# Reshaping an antibody interface against a ribonuclease P protein

The target is a bacterial ribonuclease P protein component: MEQTLGKPERLNKRDFRYTKWAKAGRTPHFLLFKSKNEMSMKRFGVVVSRKVKGAVKRNRIKRLLREFFRLNKQLFGECVNYSVRVTRMPSSVTWDTVSREMQSLVVKAVKE

The starting antibody Fv, numbered sequentially along each chain, is: VH: EVQLVQSGAEVKKPGASVKVSCKASGYTIEEYPTYWVRQAPGQGLEWIGEILALLDIDNFNEKFKSRATLTVDTSTSTAYLELSSLRSEDTAVYYCARRGEEAYWGQGTLVTVSS VL: DIQMTQSPSSLSASVGDRVTITCKASQNIRSYLAWFQQKPGKAPKGLIRSATTLLSGVPSRFSGSGSGTDFTLTISSLQPEDFATYYCQQGYSDEITFGQGTKVEIK

Here is the predicted structure of the unmutated complex.
Amino acid sequence: MEQTLGKPERLNKRDFRYTKWAKAGRTPHFLLFKSKNEMSMKRFGVVVSRKVKGAVKRNRIKRLLREFFRLNKQLFGECVNYSVRVTRMPSSVTWDTVSREMQSLVVKAVKE
Amino acid sequence: EVQLVQSGAEVKKPGASVKVSCKASGYTIEEYPTYWVRQAPGQGLEWIGEILALLDIDNFNEKFKSRATLTVDTSTSTAYLELSSLRSEDTAVYYCARRGEEAYWGQGTLVTVSS
Amino acid sequence: DIQMTQSPSSLSASVGDRVTITCKASQNIRSYLAWFQQKPGKAPKGLIRSATTLLSGVPSRFSGSGSGTDFTLTISSLQPEDFATYYCQQGYSDEITFGQGTKVEIK
């Protein structure tokens, strides 16, 4: 149950409307943003930059990033919305490459 | 203090385009959504769309989606609404607003579309 | 698309009266409801967000209540500066929509 990404944990357009957003960190392929939420939960969304082409790779990286959040919820802060932007496609779109980069990004961003 | 100052009134012919500016001060424009709303004479409020530049997100009322473009120039702290293929029913006061936990509105820009 | 219906369309009241305006959503919008005040010739001004939360600088005579589909704006003791049109606005769905407005006139 805690390892799933249910509807309450997915960001939707209304979640971007009512709060200030701030950069939380960056890596070569990802930007992380955060905002407060008034829920006792962690929420997550993925945006792929329009400049990143290839429908198959775009869908694959979104799926891997959502899976990273689902499997690593303990790395994320409570009462915070997180949004990840894919700014550049990794040369290898695999679980290993995506999860390692994301882990370093999230651990650094949340420790602050 | 937060302020939103819009460009002046415009008169346009049907088929033309208009670009309304909204200069923000007192906050970082890309960190908050910017709304666009219009109000035809004697009518209520109608939402056009929103842009959150930091996250590269925009969202539109379907009615305007094919004709409206929202942009933000972070170097000048200015949001823009461009509306193309104008019709007489586009005559309205156009407002920008900053959302977030508080709501701040520009003063409005009258756009008149007449032959 | 979520329709927002306000009642009444207009009302007349005296200074000191308790004024109540209702707003009904065509679907459950939880508490994603805002209230705005607009005076003639002026931009709208925010009053309430999240159905019940007063914005900064808004007099305490204004209050909001409700959740789901039925919402209420109350002015506990109407003042001369409260002559205006009031709008509700849902922000739950992808497309934001406003109620048609309620004009409050002072007798």
């Amino acid at each position: 149950m805690e390892q799933t990404l249910g509807k309450p944990e997915r960001l939707n357009k209304r979640d971007f409307r009512y709060t200030k957003w701030a950069k939380a960190g960056r890596t070569p392929h990802f930007l992380l943003f955060k905002s407060k939420n008034e829920m006792s939960m962690k929420r997550f969304g993925v945006v792929v930059s329009r400049k990143v082409k290839g429908a198959v790779k775009r869908n694959r990286i979104k799926r891997l990033l959502r899976e990273f959040f689902r499997l690593n919820k303990q790395l994320f802060g409570e009462c915070v919305n997180y949004s990840v932007r894919v700014t550049r496609m990794p040369s290898s779109v695999t679980w290993d490459t995506v999860s390692r980069e994301m882990q370093s990004l999230v651990v650094k961003a949340v420790k602050e | 203090e937060v302020q939103l100052v819009q460009s002046g009134a415009e008169v346009k012919k049907p088929g033309a385009s208009v670009k309304v500016s909204c200069k923000a001060s007192g906050y970082t424009i890309e960190e908050y959504p910017t709304y666009w709303v219009r109000q035809a004479p004697g009518q209520g409020l109608e939402w056009i769309g929103e842009i959150l530049a930091l996250l590269d997100i925009d969202n539109f009322n379907e009615k305007f989606k094919s004709r409206a473009t929202l942009t933000v120039d972070t170097s000048t702290s200015t949001a823009y609404l461009e509306l193309s293929s104008l019709r007489s029913e586009d005559t309205a006061v156009y407002y920008c607003a900053r959302r977030g936990e508080e709501a701040y509105w520009g003063q409005g820009t009258l756009v008149t579309v007449s032959s | 698309d979520i329709q927002m219906t306000q009642s009444p369309s207009s009302l007349s009241a005296s200074v000191g009266d308790r004024v109540t305006i209702t707003c009904k959503a065509s679907q459950n919008i939880r508490s994603y409801l805002a209230w705005f005040q607009q005076k003639p010739g002026k931009a709208p001004k925010g009053l309430i967000r999240s159905a019940t939360t007063l914005l900064s600088g808004v007099p305490s005579r204004f209050s909001g209540s409700g959740s789901g589909t039925d919402f209420t704006l109350t002015i506990s003791s109407l003042q001369p500066e409260d002559f205006a049109t009031y709008y509700c606005q849902q922000g739950y769905s992808d497309e934001i929509t406003f109620g048609q407005g309620t004009k409050v006139e002072i007798k």

All structures and outcomes here are computed predictions, not measurements.

## The loops around the target's Arg17 and Tyr18

The first mutant carries heavy E31T+P33Y+R99Q+E101W. Heavy Glu31 forms a salt bridge with target Lys20, heavy Pro33 rests on target Arg17, and heavy Arg99 and Glu101 contact target Tyr18. One would expect this mutant to bind far more weakly than the starting design, which remains the template.

Heavy Tyr33 reaches target Lys13 and Phe16, and heavy Gln99 still meets Tyr18, but heavy Thr31 and Trp101 only graze the target. Losing the salt bridge and the backbone hydrogen bonds at both positions may outweigh the gains.

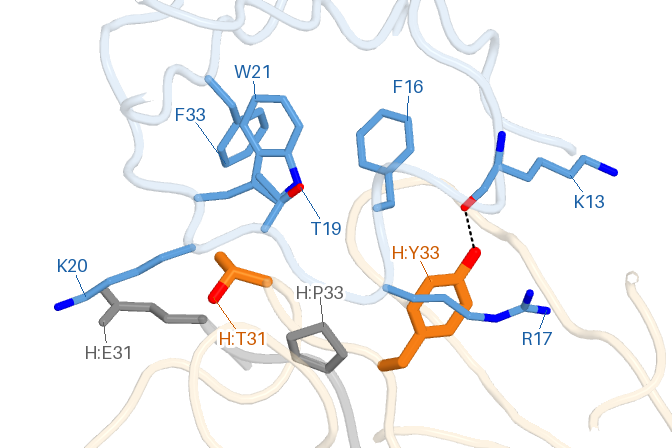
Heavy P33Y and E31T near target Phe16, Arg17, Lys20 and Trp21, with old side chains gray, new ones orange and target residues blue. These views use one predicted model apiece and draw its polar contacts as dashes; the text counts only contacts that most of the models share.

Heavy G100A adds a methyl group to a glycine that makes a backbone hydrogen bond with target Arg17. Swapping it in is predicted to give a stronger binder, and this becomes the template. Heavy Ala100 trades that bond for packing against target Tyr18 and Thr19, probably filling a small gap.

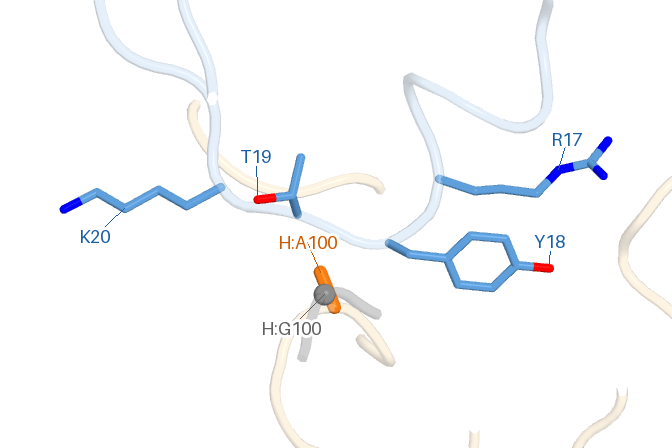
Heavy G100A beside target Arg17, Tyr18 and Thr19.

Light G91R replaces a glycine whose backbone hydrogen-bonds to target Arg17 and Tyr18. If it is introduced, predicted binding weakens sharply, and the template stays. No reliable complex emerges, but a long, positive side chain plausibly finds neither room nor a suitable charge beside Arg17.

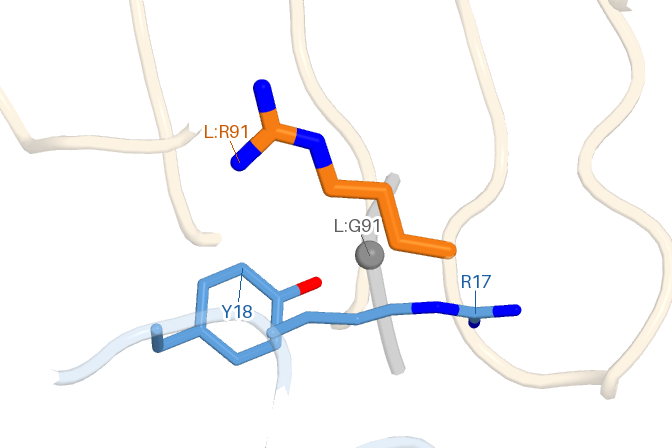
Light G91R with target Arg17 and Tyr18.

The next mutant combines heavy E31H+E50Y+R99T with light Y32Q. Heavy Glu31 and Glu50 pair with target Lys20 and Arg17, respectively. Heavy Arg99 lies against target Tyr18, and light Tyr32 against Arg14 and Tyr18. The set leaves the antibody a weaker binder in the model and is dropped.

Heavy His31 and Tyr50 stay in contact but give up both salt bridges, heavy Thr99 only brushes Arg17, and light Gln32 disengages. Lost charge pairing and thinner packing on Tyr18 could both contribute.

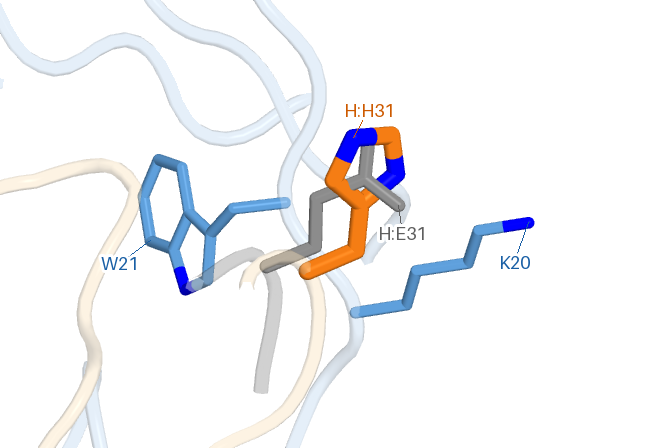
Heavy E31H next to target Lys20 and Trp21.

## The target's aromatic patch and its neighbors

In heavy E31R+P33T+Y35E+L55I, the outgoing glutamate pairs with target Lys20, the proline touches Arg17, and the tyrosine has no stable contact. The leucine sits on the target's Phe16, Trp21 and Phe33. Following these substitutions, the antibody is expected to bind more tightly, and all four enter the template.

Heavy Arg31 brings a like charge near Lys20, yet packs along target Lys20, Trp21 and Ala22 and adds a hydrogen bond to the Trp21 backbone. Heavy Ile55 keeps the aromatic contacts and reaches target Val47, heavy Thr33 stays on Arg17, and heavy Glu35 has no steady partner. Broader packing may explain the gain, though no single substitution can be credited.

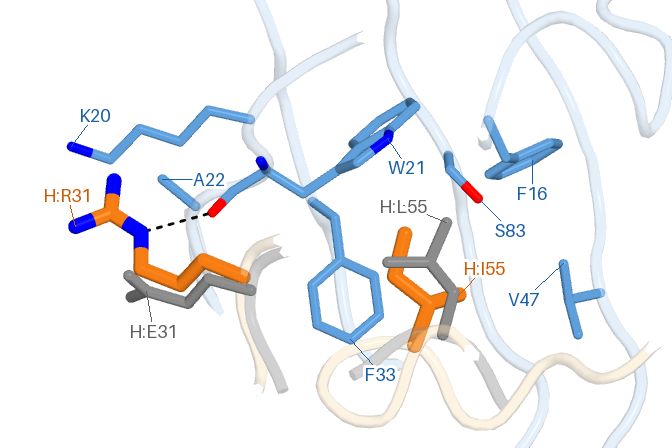
Heavy L55I and E31R among target Phe16, Lys20, Trp21, Ala22, Phe33 and Val47.

Heavy L52F+D58E+E101Y is tested with light S93A. Heavy Leu52 packs against target Phe16 and Trp21, heavy Asp58 pairs with Arg50, and heavy Glu101 skims Tyr18. The backbone of light Ser93 bonds to target Arg17. Once these are introduced, the predicted interaction weakens greatly, so the template is kept. Crowding by the larger ring at heavy 52 is possible, but without a dependable pose the cause is open.

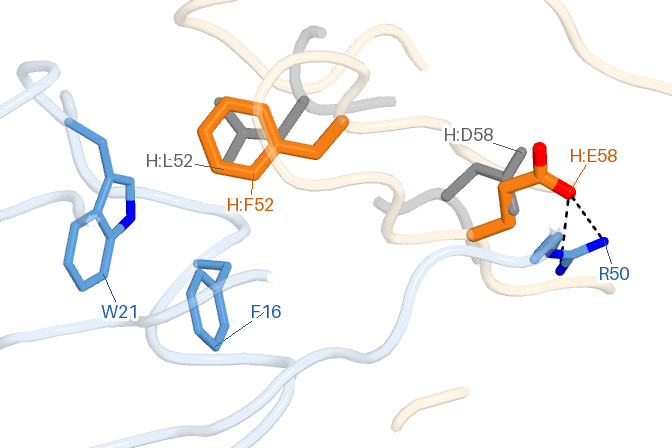
Heavy L52F and D58E with target Phe16, Trp21 and Arg50.

Heavy I55T changes the isoleucine touching target Phe16, Trp21, Phe33 and Val47. One would expect this mutant to bind much more weakly than the template, and it is discarded. Heavy Thr55 retains only Phe16, although its neighbors gain hydrogen bonds to target Arg50 and Arg85. Threonine branches like isoleucine but is smaller and polar, suggesting that the patch needs hydrophobic bulk more than extra hydrogen bonds.

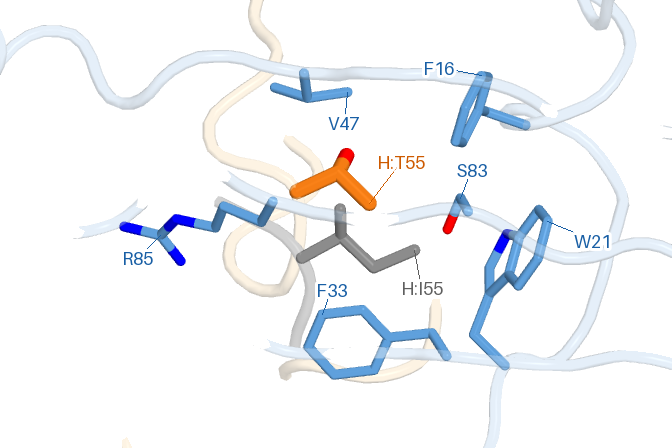
Heavy I55T facing target Phe16, Trp21, Phe33 and Val47.

Heavy A100I enlarges the alanine lying against target Tyr18 and Thr19. Swapping it in gives a weaker predicted binder, so alanine stays. Heavy Ile100 touches only Tyr18. Despite new hydrogen bonds elsewhere, heavy Thr33, Leu52 and Leu54 lose packing on target Arg17, Trp21 and Ala22, respectively. The gap seems to fit a methyl group, while a larger branch may unseat nearby loops.

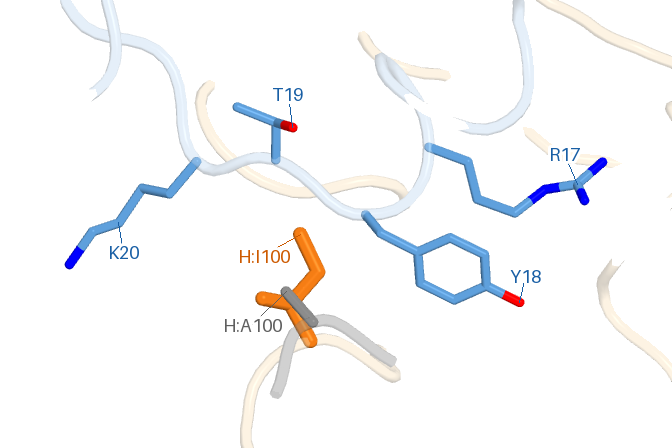
Heavy A100I beside target Tyr18 and Thr19.

Another mutant joins heavy T33D+I55L to light G91N+D94N. Heavy Thr33 and both light residues contact target Arg17, light Asp94 also touches Lys13, and heavy Ile55 covers the aromatic patch. If these are introduced, modelled binding falls steeply, and the template stands. No trustworthy pose is available to explain why. Leucine has already been accommodated at heavy 55, whereas a second replacement of light Gly91 now coincides with a large loss, making it a suspect.

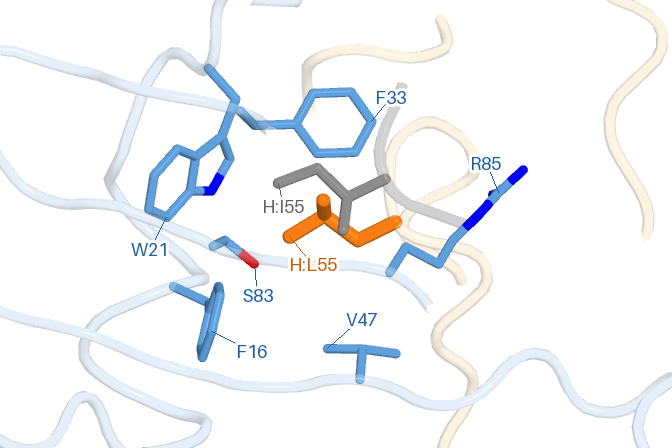
Heavy I55L with target Phe16, Trp21, Phe33 and Val47.

## Heavy CDR2 and the target's Arg50 and Arg85

Heavy D56V replaces an aspartate that forms salt bridges with target Arg50 and Arg85 and packs against the latter. It leaves the antibody a stronger predicted binder and joins the template.

Heavy Val56 still packs on Arg85, and the backbones of heavy Ile55 and Val56 now both hydrogen-bond to it, although Ile55 loses target Val47. Exposed salt bridges often contribute little because water competes for the charges, so a better-seated backbone may be worth more here.

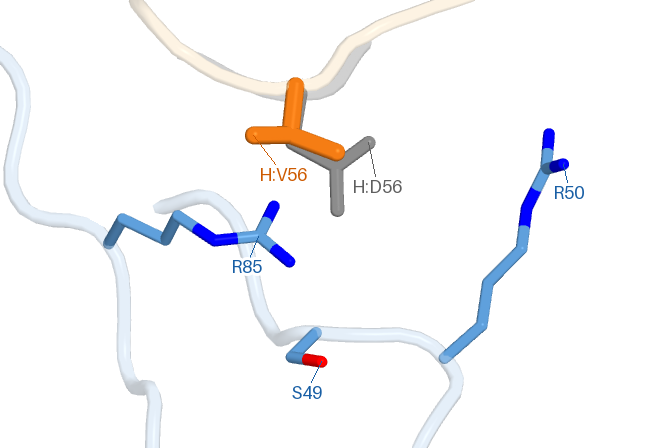
Heavy D56V near target Ser49, Arg50 and Arg85.

Heavy L54E+I55N comes with light Y32L+D94L. Heavy Leu54 and Ile55 together cover target Phe16, Trp21, Ala22 and Phe33. Light Tyr32 touches target Arg14, and light Asp94 now pairs with Lys13. Following these changes, the antibody is predicted to bind far less tightly, and none is kept.

The pose shifts, leaving heavy Glu54 and light Leu32 without steady partners and heavy Asn55 bonded to the backbone of target Arg50. Light Leu94 stays on Lys13 without a salt bridge. The polar heavy-chain pair probably cannot hold the aromatic patch.

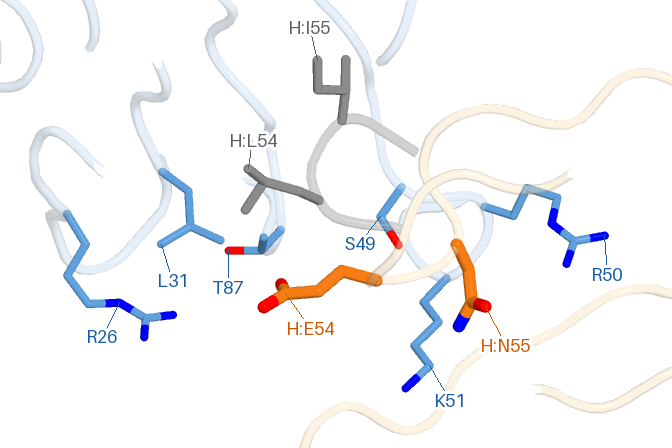
Heavy I55N and L54E near target Ser49, Arg50 and Lys51, with the old binder laid onto the new pose.

Next comes heavy T33G+L54V+I57M with light S93D. Heavy Thr33 and light Ser93 contact target Arg17, heavy Leu54 touches Trp21, Ala22 and Phe33, and heavy Ile57 touches Phe16 and Val47. Once these are introduced, the computed interaction weakens severely, and the template is unchanged.

Light Asp93 preserves its backbone bond, but heavy Gly33 loses Arg17. Heavy Val54 gives up Ala22 while bonding to target Ser83, and heavy Met57 exchanges Val47 for Lys13. Heavy Arg31 and Ile55 also lose packing, suggesting a generally looser fit.

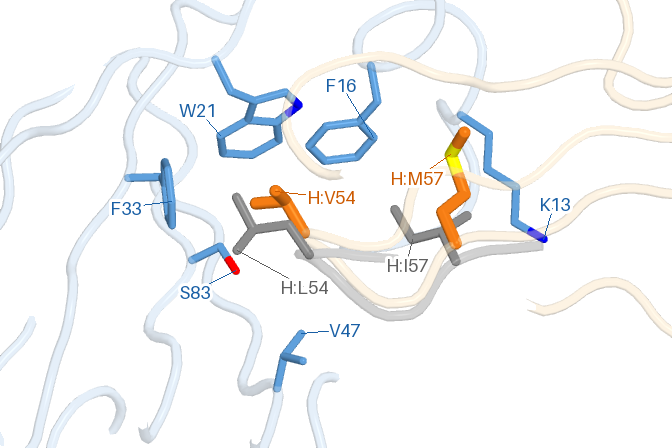
Heavy L54V and I57M near target Lys13, Phe16, Trp21, Phe33 and Val47, with the old binder laid onto the new pose.

## Contacts from the target's Arg14 to Ala22

Heavy R31S shortens the arginine that runs along target Lys20, Trp21 and Ala22. One would expect this mutant to bind about as tightly as the template, which keeps arginine. Heavy Ser31 still touches Lys20 and retains both hydrogen bonds to the Trp21 backbone, while heavy Tyr32 gains target Thr19. Those bonds may matter more than side-chain length, or relief from charge repulsion may offset the lost packing.

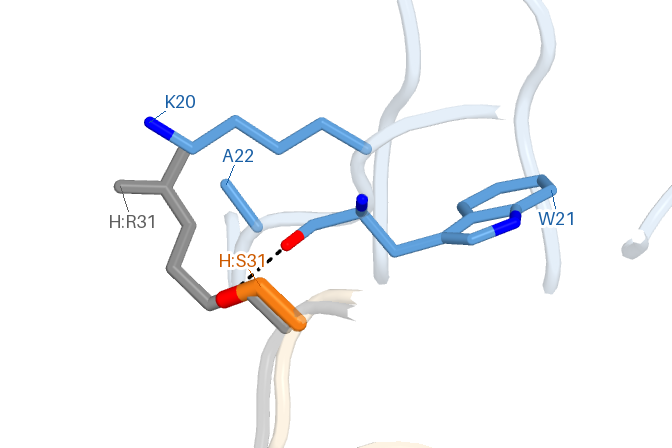
Heavy R31S with target Lys20, Trp21 and Ala22.

Heavy I55L+V56D+R99M+A100G restores three starting residues and adds a methionine. In the template, heavy Ile55 covers the aromatic patch and, like Val56, bonds to target Arg85. Heavy Arg99 hydrogen-bonds to target Tyr18, and Ala100 packs against Tyr18 and Thr19. Swapping in this set is predicted to weaken the binder, so it is set aside.

Heavy Asp56 regains its salt bridge with target Arg50, but both backbone bonds to Arg85 disappear. Heavy Met99 packs on Tyr18 without a hydrogen bond, and heavy Gly100 hardly reaches it. The loss fits the earlier gains from valine and alanine.

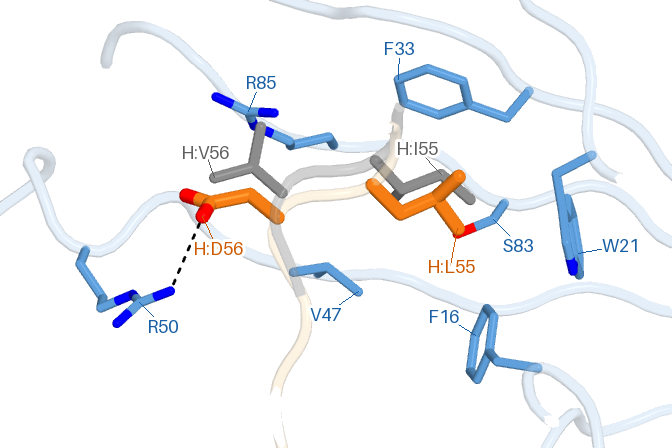
Heavy I55L and V56D with target Phe16, Trp21, Phe33, Arg50 and Arg85.

Light Y32E replaces the ring resting on target Arg14. If it is introduced, predicted binding stays about the same, and the template retains tyrosine. Light Glu32 finds no lasting partner, but light Arg30 no longer sits close to the like-charged Arg14, and heavy Glu35 now touches target Arg17. The ring's contact appears minor or easily compensated.

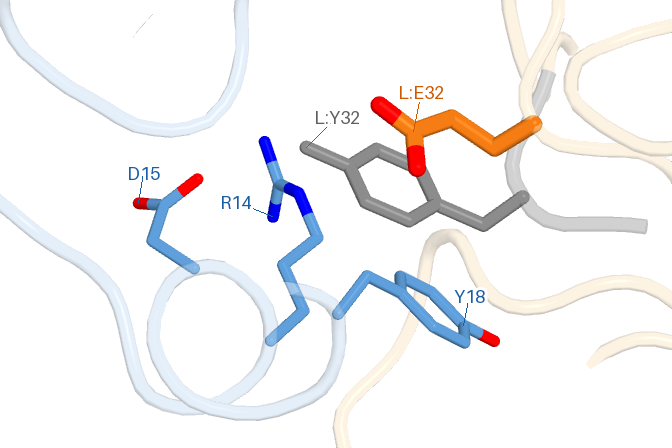
Light Y32E near target Arg14, Asp15 and Tyr18.

In heavy R31F+T33Y+D58W+R99K, the outgoing residues respectively bond to target Trp21, pack on Arg17, pair with Arg50 and bond to Tyr18. The combination leaves the antibody a far weaker binder by prediction and is not adopted. No credible pose results. Three new aromatic rings could crowd the interface, and the Arg50 salt bridge cannot form, but these effects cannot be separated.

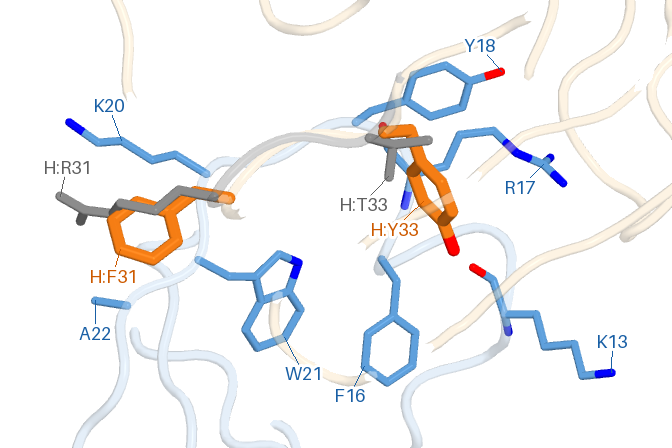
Heavy R31F and T33Y near target Arg17, Lys20 and Trp21, with the mutant laid onto the earlier design's pose.

## What the target wants from a binder

The best design carries heavy E31R+P33T+Y35E+L55I+D56V+G100A and an unchanged light chain. Its modelled interface is confident, and it is predicted to bind far better than the start.

Its sequence is: VH: EVQLVQSGAEVKKPGASVKVSCKASGYTIERYTTEWVRQAPGQGLEWIGEILALIVIDNFNEKFKSRATLTVDTSTSTAYLELSSLRSEDTAVYYCARRAEEAYWGQGTLVTVSS VL: DIQMTQSPSSLSASVGDRVTITCKASQNIRSYLAWFQQKPGKAPKGLIRSATTLLSGVPSRFSGSGSGTDFTLTISSLQPEDFATYYCQQGYSDEITFGQGTKVEIK

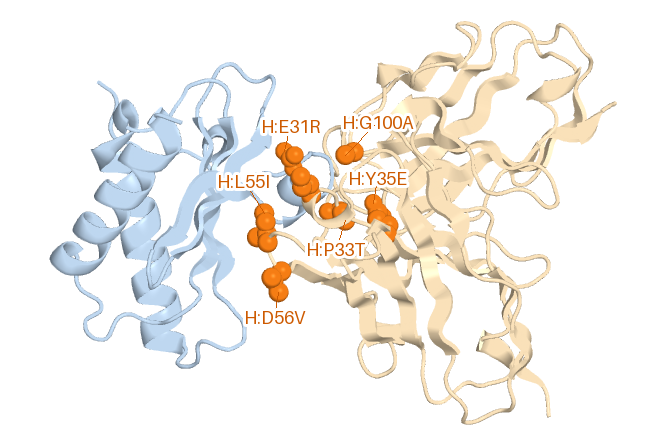
The final complex, with the target pale blue, the binder pale orange and side chains that differ from the start shown as orange spheres.

The predictions favor leucine- or isoleucine-sized hydrophobic residues at heavy 52, 54, 55 and 57, covering the target's Phe16, Trp21, Ala22, Phe33 and Val47. Heavy 55 has the most direct support. Beside it, valine at heavy 56 is preferred to aspartate, with the loop's backbone bonding to target Arg85.

Target Arg17 is the polar center, held by heavy Glu50 and the backbones of light Gly91, Ser93 and Asp94. Target Tyr18 is well served by alanine at heavy 100 and by heavy Arg99, although the arginine is never changed alone. Heavy Asp58 and light Asp94 supply salt bridges to target Arg50 and Lys13, also untested in isolation. Heavy 31 accepts arginine or serine, both bonding to the target's Trp21 backbone, and light 32 tolerates glutamate.

The predictions argue against small or polar residues on the aromatic patch, a bulky branch at heavy 100, and replacing light Gly91. Although this face of the target is positively charged, they reward close packing and backbone hydrogen bonds more consistently than negative charge alone.